# Designing a nanobody against a HicB family antitoxin

The target was a type II toxin-antitoxin system HicB family antitoxin from a Dehalococcoidia bacterium.

Target sequence: MKAYKLQFVMYDPSESTEPDKYMAEIPALPGCRVWGDSPEETMDILQDVAAGIIETHVERGYELPDEVKDALIASEKSNELVVAV

Starting nanobody, numbered sequentially like the target: DVQLVESGGGLVQAGGSLRVSCAASGRTGSIHAMGWFRQAPGKEREFVAAILLRSGRTYYADSVKGRFTISRDSAKNTVYLQMNSLKPEDTAVYYCAAQEDLYDFLYYSREQYDYWGQGTQVTVSS

In silico complex, binder last:
Amino acid sequence: MKAYKLQFVMYDPSESTEPDKYMAEIPALPGCRVWGDSPEETMDILQDVAAGIIETHVERGYELPDEVKDALIASEKSNELVVAV
Amino acid sequence: DVQLVESGGGLVQAGGSLRVSCAASGRTGSIHAMGWFRQAPGKEREFVAAILLRSGRTYYADSVKGRFTISRDSAKNTVYLQMNSLKPEDTAVYYCAAQEDLYDFLYYSREQYDYWGQGTQVTVSS
Repeated sequence: MKAYKLQFVMYDPSESTEPDKYMAEIPALPGCRVWGDSPEETMDILQDVAAGIIETHVERGYELPDEVKDALIASEKSNELVVAV
Repeated sequence: DVQLVESGGGLVQAGGSLRVSCAASGRTGSIHAMGWFRQAPGKEREFVAAILLRSGRTYYADSVKGRFTISRDSAKNTVYLQMNSLKPEDTAVYYCAAQEDLYDFLYYSREQYDYWGQGTQVTVSS
């Protein structure tokens, strides 16, 4: 089992692209954006989606972005998401 | 490719229950989310429920929350929608849908789903 420590950004609904939804993304994973009804829900979705995207890269033999590969080693930092696959 | 086949639709009285099923076949290992949408005559197809196949996390439209339950089998090839306390407003064709990719994940947005079944009719009489 691998774990990745990735930076994320959370947006309040006023900054979200969907009305009345929180938005979150992982910049190191282009296109990894999710929406939810609360910060807590949005983080839960982000964790699942990010894990799925990484898993798909591994299964299909796609190269993970260098930043994601470098994030494989766990380290503590604010605004970092640990994604287990 | 992926094929989705719904079953279990039918006629039921208001207050009753019905369970619809969606069997996925083909390259099902590439599917990361599945959901149910419905379309009443003259209306747009609307989101009902979704499940993330990896975690089992579920999502529901407000109109069905507490009454409908989406679930999956252990092989993650089949999803179910248990519909309780049915109302005439639930009458629709119910479509199974699946997402291969998770980019810009909007569980309620039909545009994010890559594969669709043919639909199964659910009719709720008063």

All structures and binding effects described here were predicted by computation, not measured in a laboratory.

Round 1. Next to the starting design, the first incumbent, the L52I and D104F variant was predicted to bind worse. In CDR2, L52 had rested against target D48. In CDR3, D104 had formed a salt bridge with target R33, a backbone hydrogen bond with G31 and a contact with W35. Phenylalanine cannot make that salt bridge, but the variant could not be placed reliably, so the cause remained uncertain.

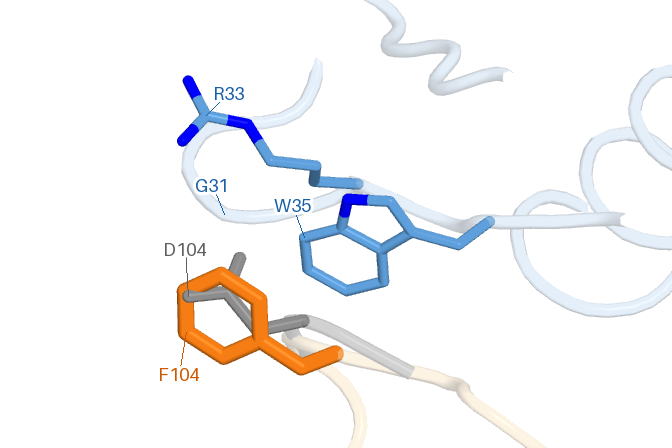
D104F with target G31, R33 and W35; close-ups show the old side chain in gray, the new in orange and target residues in blue. Only one of the repeated predictions is pictured each time, with dashes for its possible hydrogen bonds; a bond that most other predictions lack is treated as absent in the text.

Round 2. The CDR3 edits E100Q, L102Y and Y107E were expected to make the binder less potent than the incumbent. L102 had lain along target helix residues V49, G52 and I53, Y107 had touched target I45, and E100 had no steady partner. No dependable pose emerged, though a bulky ring and a new charge may both have fitted this nonpolar surface poorly.

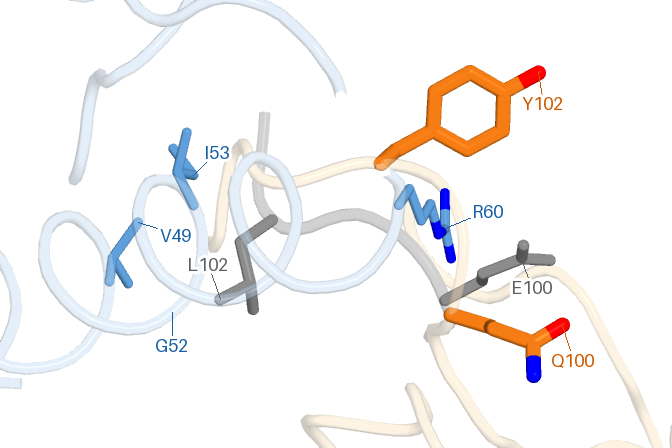
L102Y and E100Q, laid onto the earlier pose, with target V49, G52, I53 and R60.

Round 3. Carrying S30R, F105L and Y107N, the binder was greatly impaired in predicted binding. S30, in CDR1, had only grazed target R60. F105 had hydrogen-bonded backbone to backbone with target R33 while its ring covered I45 and V49. The variant's placement was uncertain, but shrinking both F105 and Y107 plausibly exposed target I45.

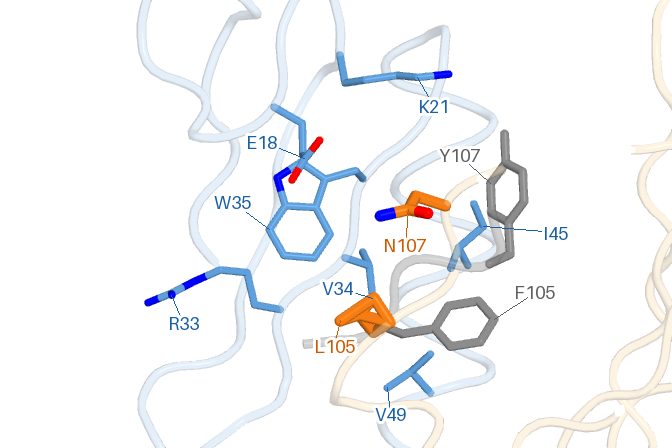
F105L and Y107N with target residues including R33, W35, I45 and V49.

Round 4. Together, L52V, R54L and D101N weakened the modelled interaction. R54, in CDR2, had leaned on target A51 and formed a salt bridge with E55, which leucine cannot do. Valine shortened the side chain facing target D48, while D101 had no steady contact to lose. Without a trustworthy pose, the edits could not be told apart.

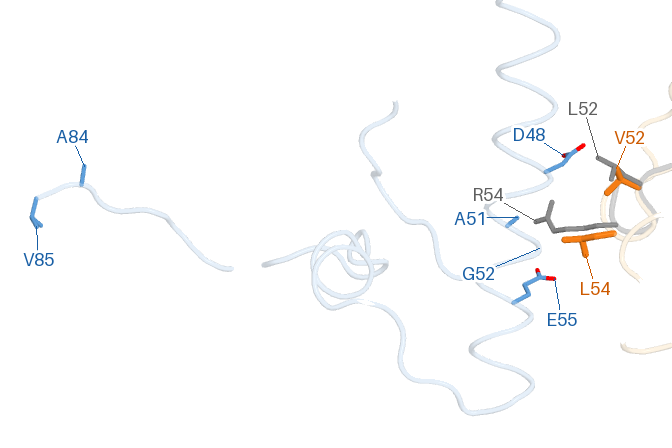
R54L and L52V with target residues including D48, A51, G52 and E55.

Round 5. Next to the incumbent, the R57S, F105I and Y107R variant was computed to bind far worse. R57, in CDR2, had formed salt bridges with target D44 and D48, acids about a helical turn apart. No pose was convincing, but the edits removed both that positive charge and the aromatic rings over target I45, and either loss could have mattered.

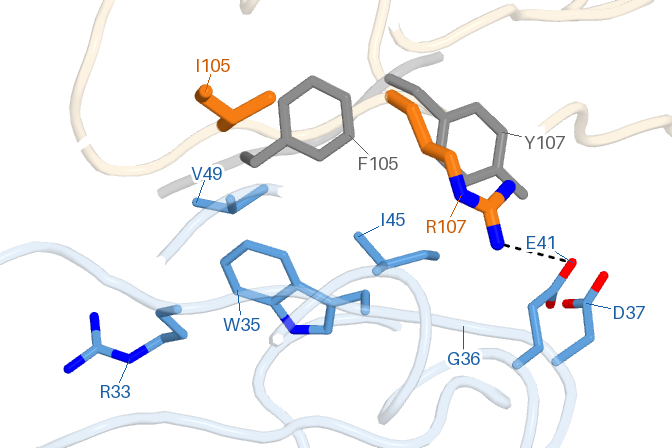
F105I and Y107R with target residues including R33, E41, I45 and V49.

Round 6. S30G, L102Q and Y103N left the binder about as potent as the incumbent in the prediction, and were not kept. The pose shifted. Q102 left the patch L102 had covered and only brushed target P30, G31 and H57. Y103 had contacted target G31 and I53, whereas N103 just skimmed G31, and G30 remained peripheral. New contacts, including binder D101 against target I53, may have compensated.

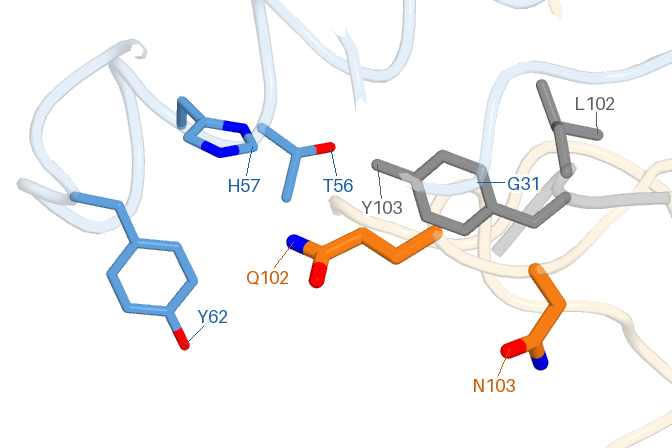
L102Q and Y103N, with the old binder laid onto the new pose, beside target G31, T56, H57 and Y62.

Round 7. Carrying H32S and D104N, the binder was improved in predicted binding and became the incumbent. In CDR1, S32 gave up the hydrogen bond H32 had made to target T56. N104 kept its predecessor's contacts with target G31 and W35, and replaced the R33 salt bridge with a hydrogen bond. A neutral amide can be cheaper to bury than a carboxylate, but the contacts alone did not explain the gain.

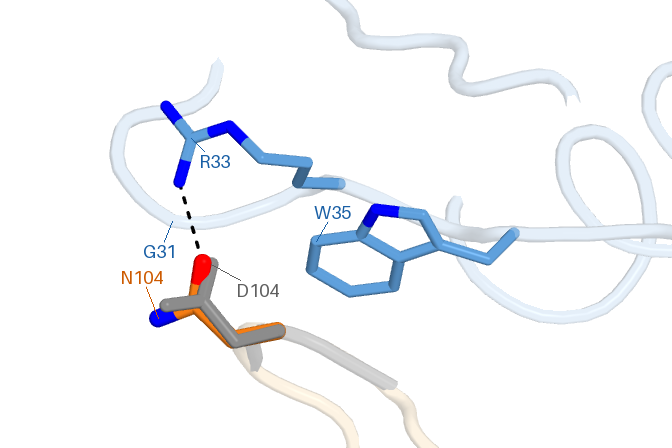
D104N with target G31, R33 and W35.

Round 8. The combination of L52F, Y103G and L106S weakened the predicted interaction. F52 added target I45 to leucine's D48 contact, but in CDR3, G103 kept only glancing contacts and S106 held target W35 while losing E18. Binder N104 also lost its hydrogen bond to target R33, and F105 left I45. A loosened CDR3 may have outweighed any benefit from the larger ring.

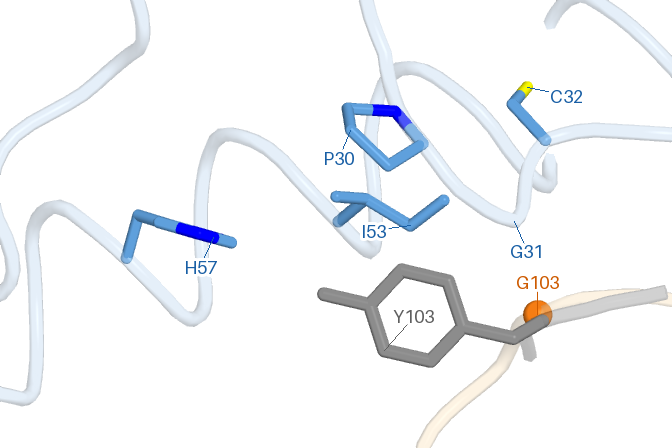
Y103G with target P30, G31, C32, I53 and H57.

Round 9. Next to the incumbent, the R57S and L102E variant bound worse in the model. S57 offered only a hydrogen bond to target D48 in place of arginine's salt bridges to D44 and D48. E102 withdrew from target V49 and G52 and merely grazed I53. The binder thus lost a charge where the helix was acidic and gained one where it was nonpolar, probably a poor exchange.

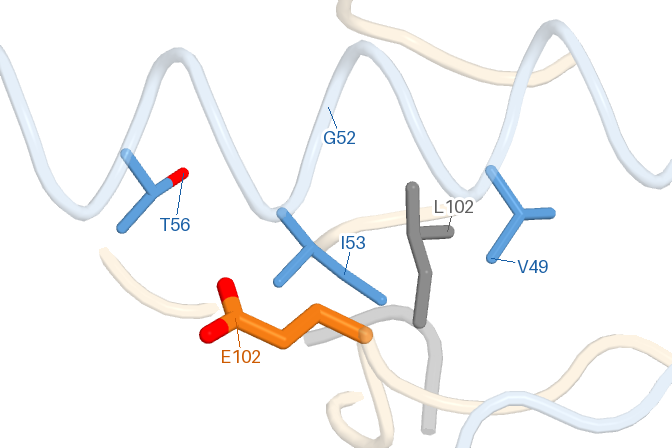
L102E with target V49, G52, I53 and T56.

Round 10. Y103S and F105M were expected to render the binder far less potent than the incumbent. The departing rings had covered target G31 and I53, and I45 and V49, respectively. The variant found no reliable pose. Methionine is hydrophobic but flexible, and may have been a poor substitute for a flat, rigid ring.

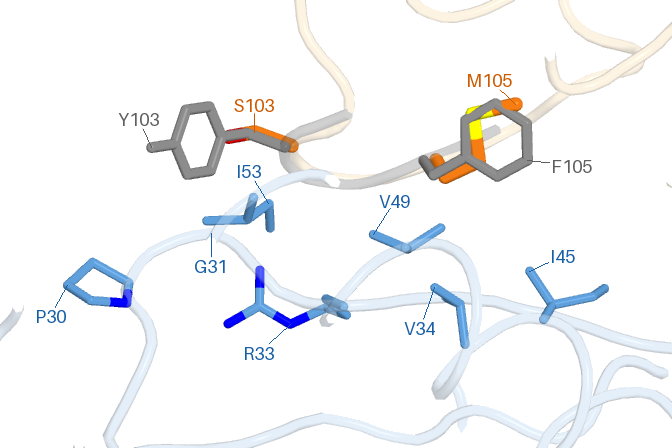
F105M and Y103S with target residues including G31, R33, I45, V49 and I53.

Round 11. Carrying L52Y and R54N, the binder was impaired in computed binding. Y52 reached target V49 as well as D48, but N54 reduced the salt bridge with target E55 to a hydrogen bond. Binder L102 also slid from target V49 and G52 toward T56, and N104 lost its backbone bond to G31. Either the lost charge or the displaced CDR3 could have been responsible.

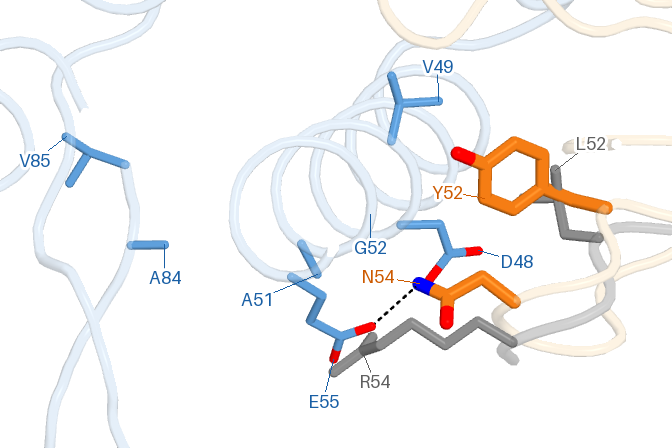
R54N and L52Y with target residues including D48, V49, A51 and E55.

Round 12. Together, L52D and Y107I greatly weakened the predicted interaction. L52 had sat against target D48, so an aspartate there would probably have been repelled. Y107 had only lightly touched target K21, W35 and I45 in this incumbent. With no credible pose, repulsion remained an inference.

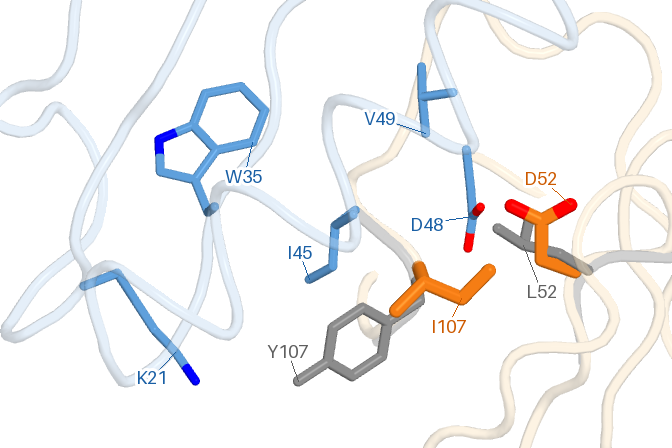
Y107I and L52D, laid onto the earlier pose, with target K21, W35, I45, D48 and V49.

Round 13. Next to the incumbent, the S32H, L52F and Y103D variant was predicted to bind far better, and took its place. Where serine had no steady partner, the restored H32 lay against target G52 and T56 and hydrogen-bonded to E55. F52 extended from target D48 onto I45 and V49, while D103 kept target G31 but released I53. Binder E100 and D101 gained salt bridges to target R60. Broader coverage of the helix was a plausible cause, though L52F had also appeared in the weaker round 8 variant and no edit could take sole credit.

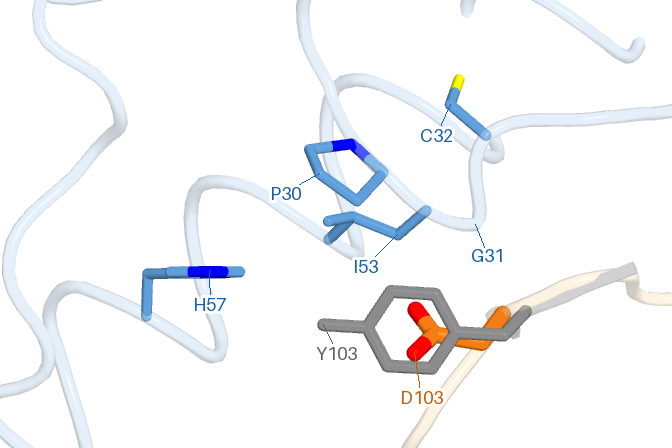
Y103D with target P30, G31, C32, I53 and H57.

Round 14. R54F, S55Q and L102M made the binder far less potent than the incumbent in the prediction. R54 had paired with target E55, S55 in CDR2 had hydrogen-bonded to target D48, and L102 had contacted target V49. The variant could not be positioned with confidence. Phenylalanine removed the charge, and the longer glutamine and methionine may have fitted less neatly.

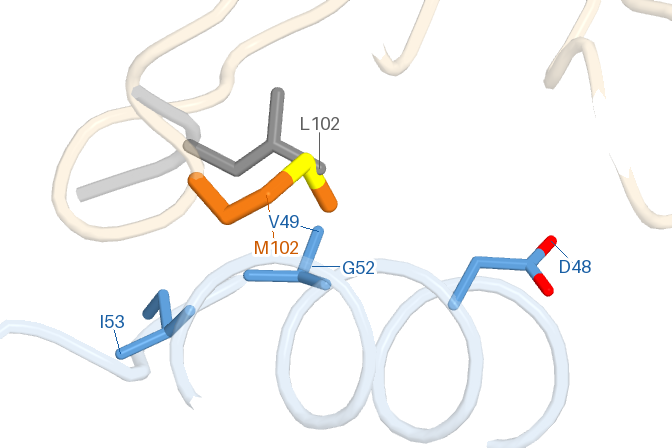
L102M, laid onto the earlier pose, with target D48, V49, G52 and I53.

Round 15. Carrying S30G and D103G, the binder was severely impaired in modelled binding. G30 lost a faint contact with target E59, and G103 only skimmed target G31, where aspartate had rested. Binder H32 traded its hydrogen bond to target E55 for one to T56, and D101 lost its bridge to R60. These shifts hardly explained so large a drop; the glycines may have made the loops too flexible.

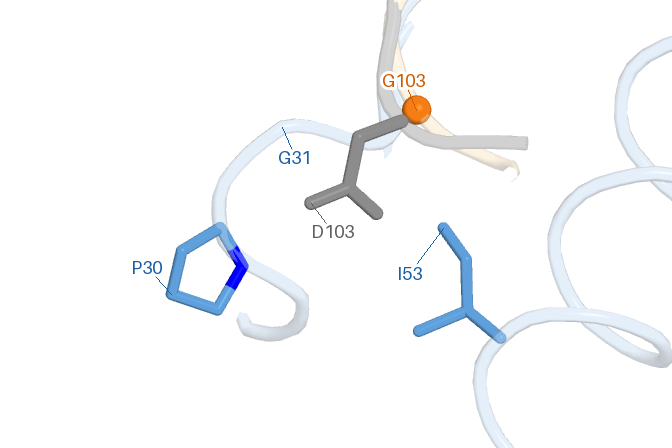
D103G with target P30, G31 and I53.

Round 16. The CDR3 edits Q99V and D101N strengthened the predicted interaction, and the variant became the incumbent. Position 99 had no steady target contact before or after, and N101 gave up the salt bridge to target R60. However, binder L102 now reached target G52 and I53, and H32 hydrogen-bonded to T56 instead of E55. The benefit was probably indirect, through the seating of the loop.

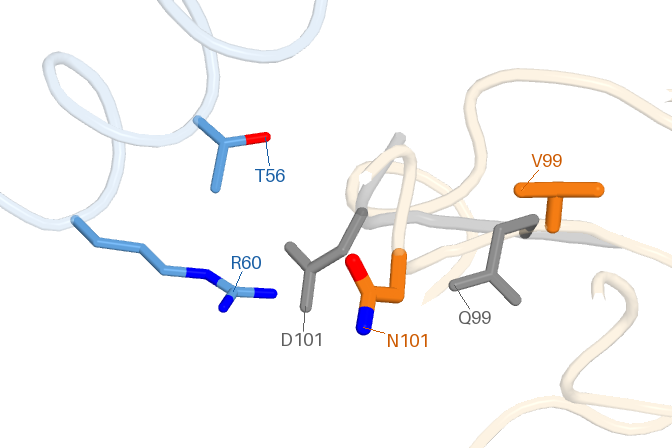
D101N and Q99V with target T56 and R60.

Round 17. Next to the incumbent, the R54K and L102N variant was computed to bind far worse. K54 kept the salt bridge to target E55 but lay less closely against it. N102 contacted target V49 and hydrogen-bonded to its backbone, yet abandoned G52 and I53, while binder F105 lost target I45. Lost nonpolar contact seemed the likelier cause, although round 6 had tolerated a polar residue at 102 in a different pose.

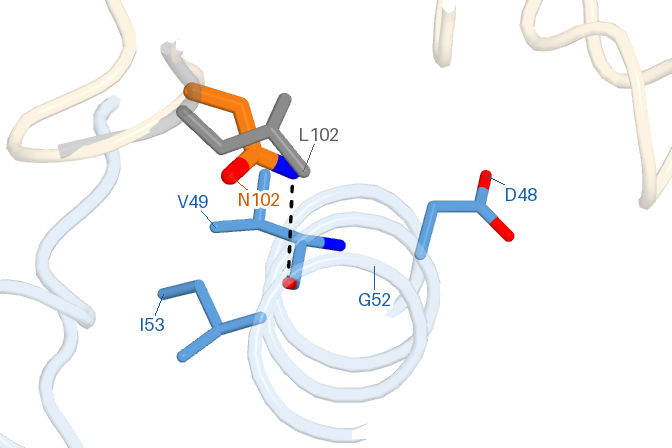
L102N with target D48, V49, G52 and I53.

Round 18. E100D and F105I were expected to leave the binder less potent than the incumbent, which stayed. D100 preserved the salt bridge to target R60. I105 kept the backbone bond to target R33 and the V49 contact, but no longer reached I45. That suggested the ring's reach mattered, consistent with the poorer predictions for every variant replacing F105.

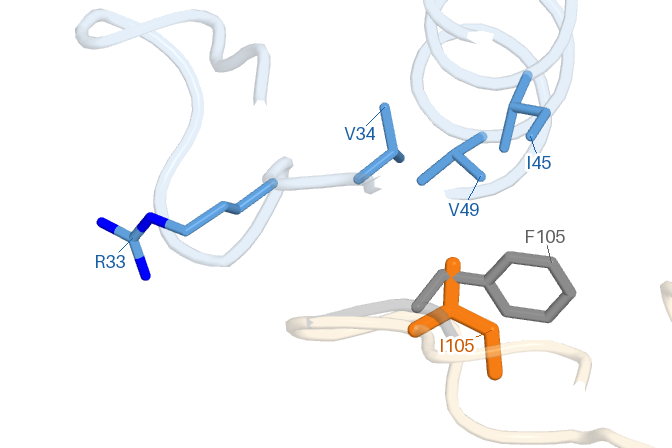
F105I with target R33, V34, I45 and V49.

The best design was the round 16 variant, carrying L52F, Q99V, D101N, Y103D and D104N. It had a confidently modelled interface and was predicted to bind far better than the start.

Final sequence: DVQLVESGGGLVQAGGSLRVSCAASGRTGSIHAMGWFRQAPGKEREFVAAIFLRSGRTYYADSVKGRFTISRDSAKNTVYLQMNSLKPEDTAVYYCAAVENLDNFLYYSREQYDYWGQGTQVTVSS

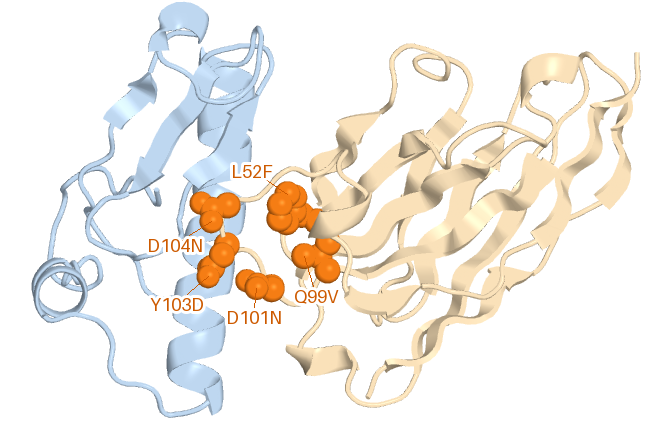
The final complex, with the target pale blue, the binder pale orange and side chains that differ from the start as orange spheres.

For this target, the predictions favored nonpolar cover over helix residues I45, V49, G52 and I53, supplied by binder F105, L102 and F52, with Y59 and Y107 alongside. Along the helix's polar residues they favored binder R57 against target D44 and D48, S55 against D48, R54 against E55, H32 against T56 and E100 against R60. Beside the target's strand, binder N104 and F105 made backbone bonds to G31 and R33, with a small polar side chain at 104, aspartate at 103 and leucine at 106 over target W35. More salt bridges were not always better, since neutral N101 and N104 both arrived in improved variants.

The predictions argued against replacing F105, Y107 or either CDR2 arginine, and against glycine at 103, an acid or β-branched residue at 52, and most substitutions of L102. Because every round combined edits, these preferences were inferred from patterns rather than established one residue at a time.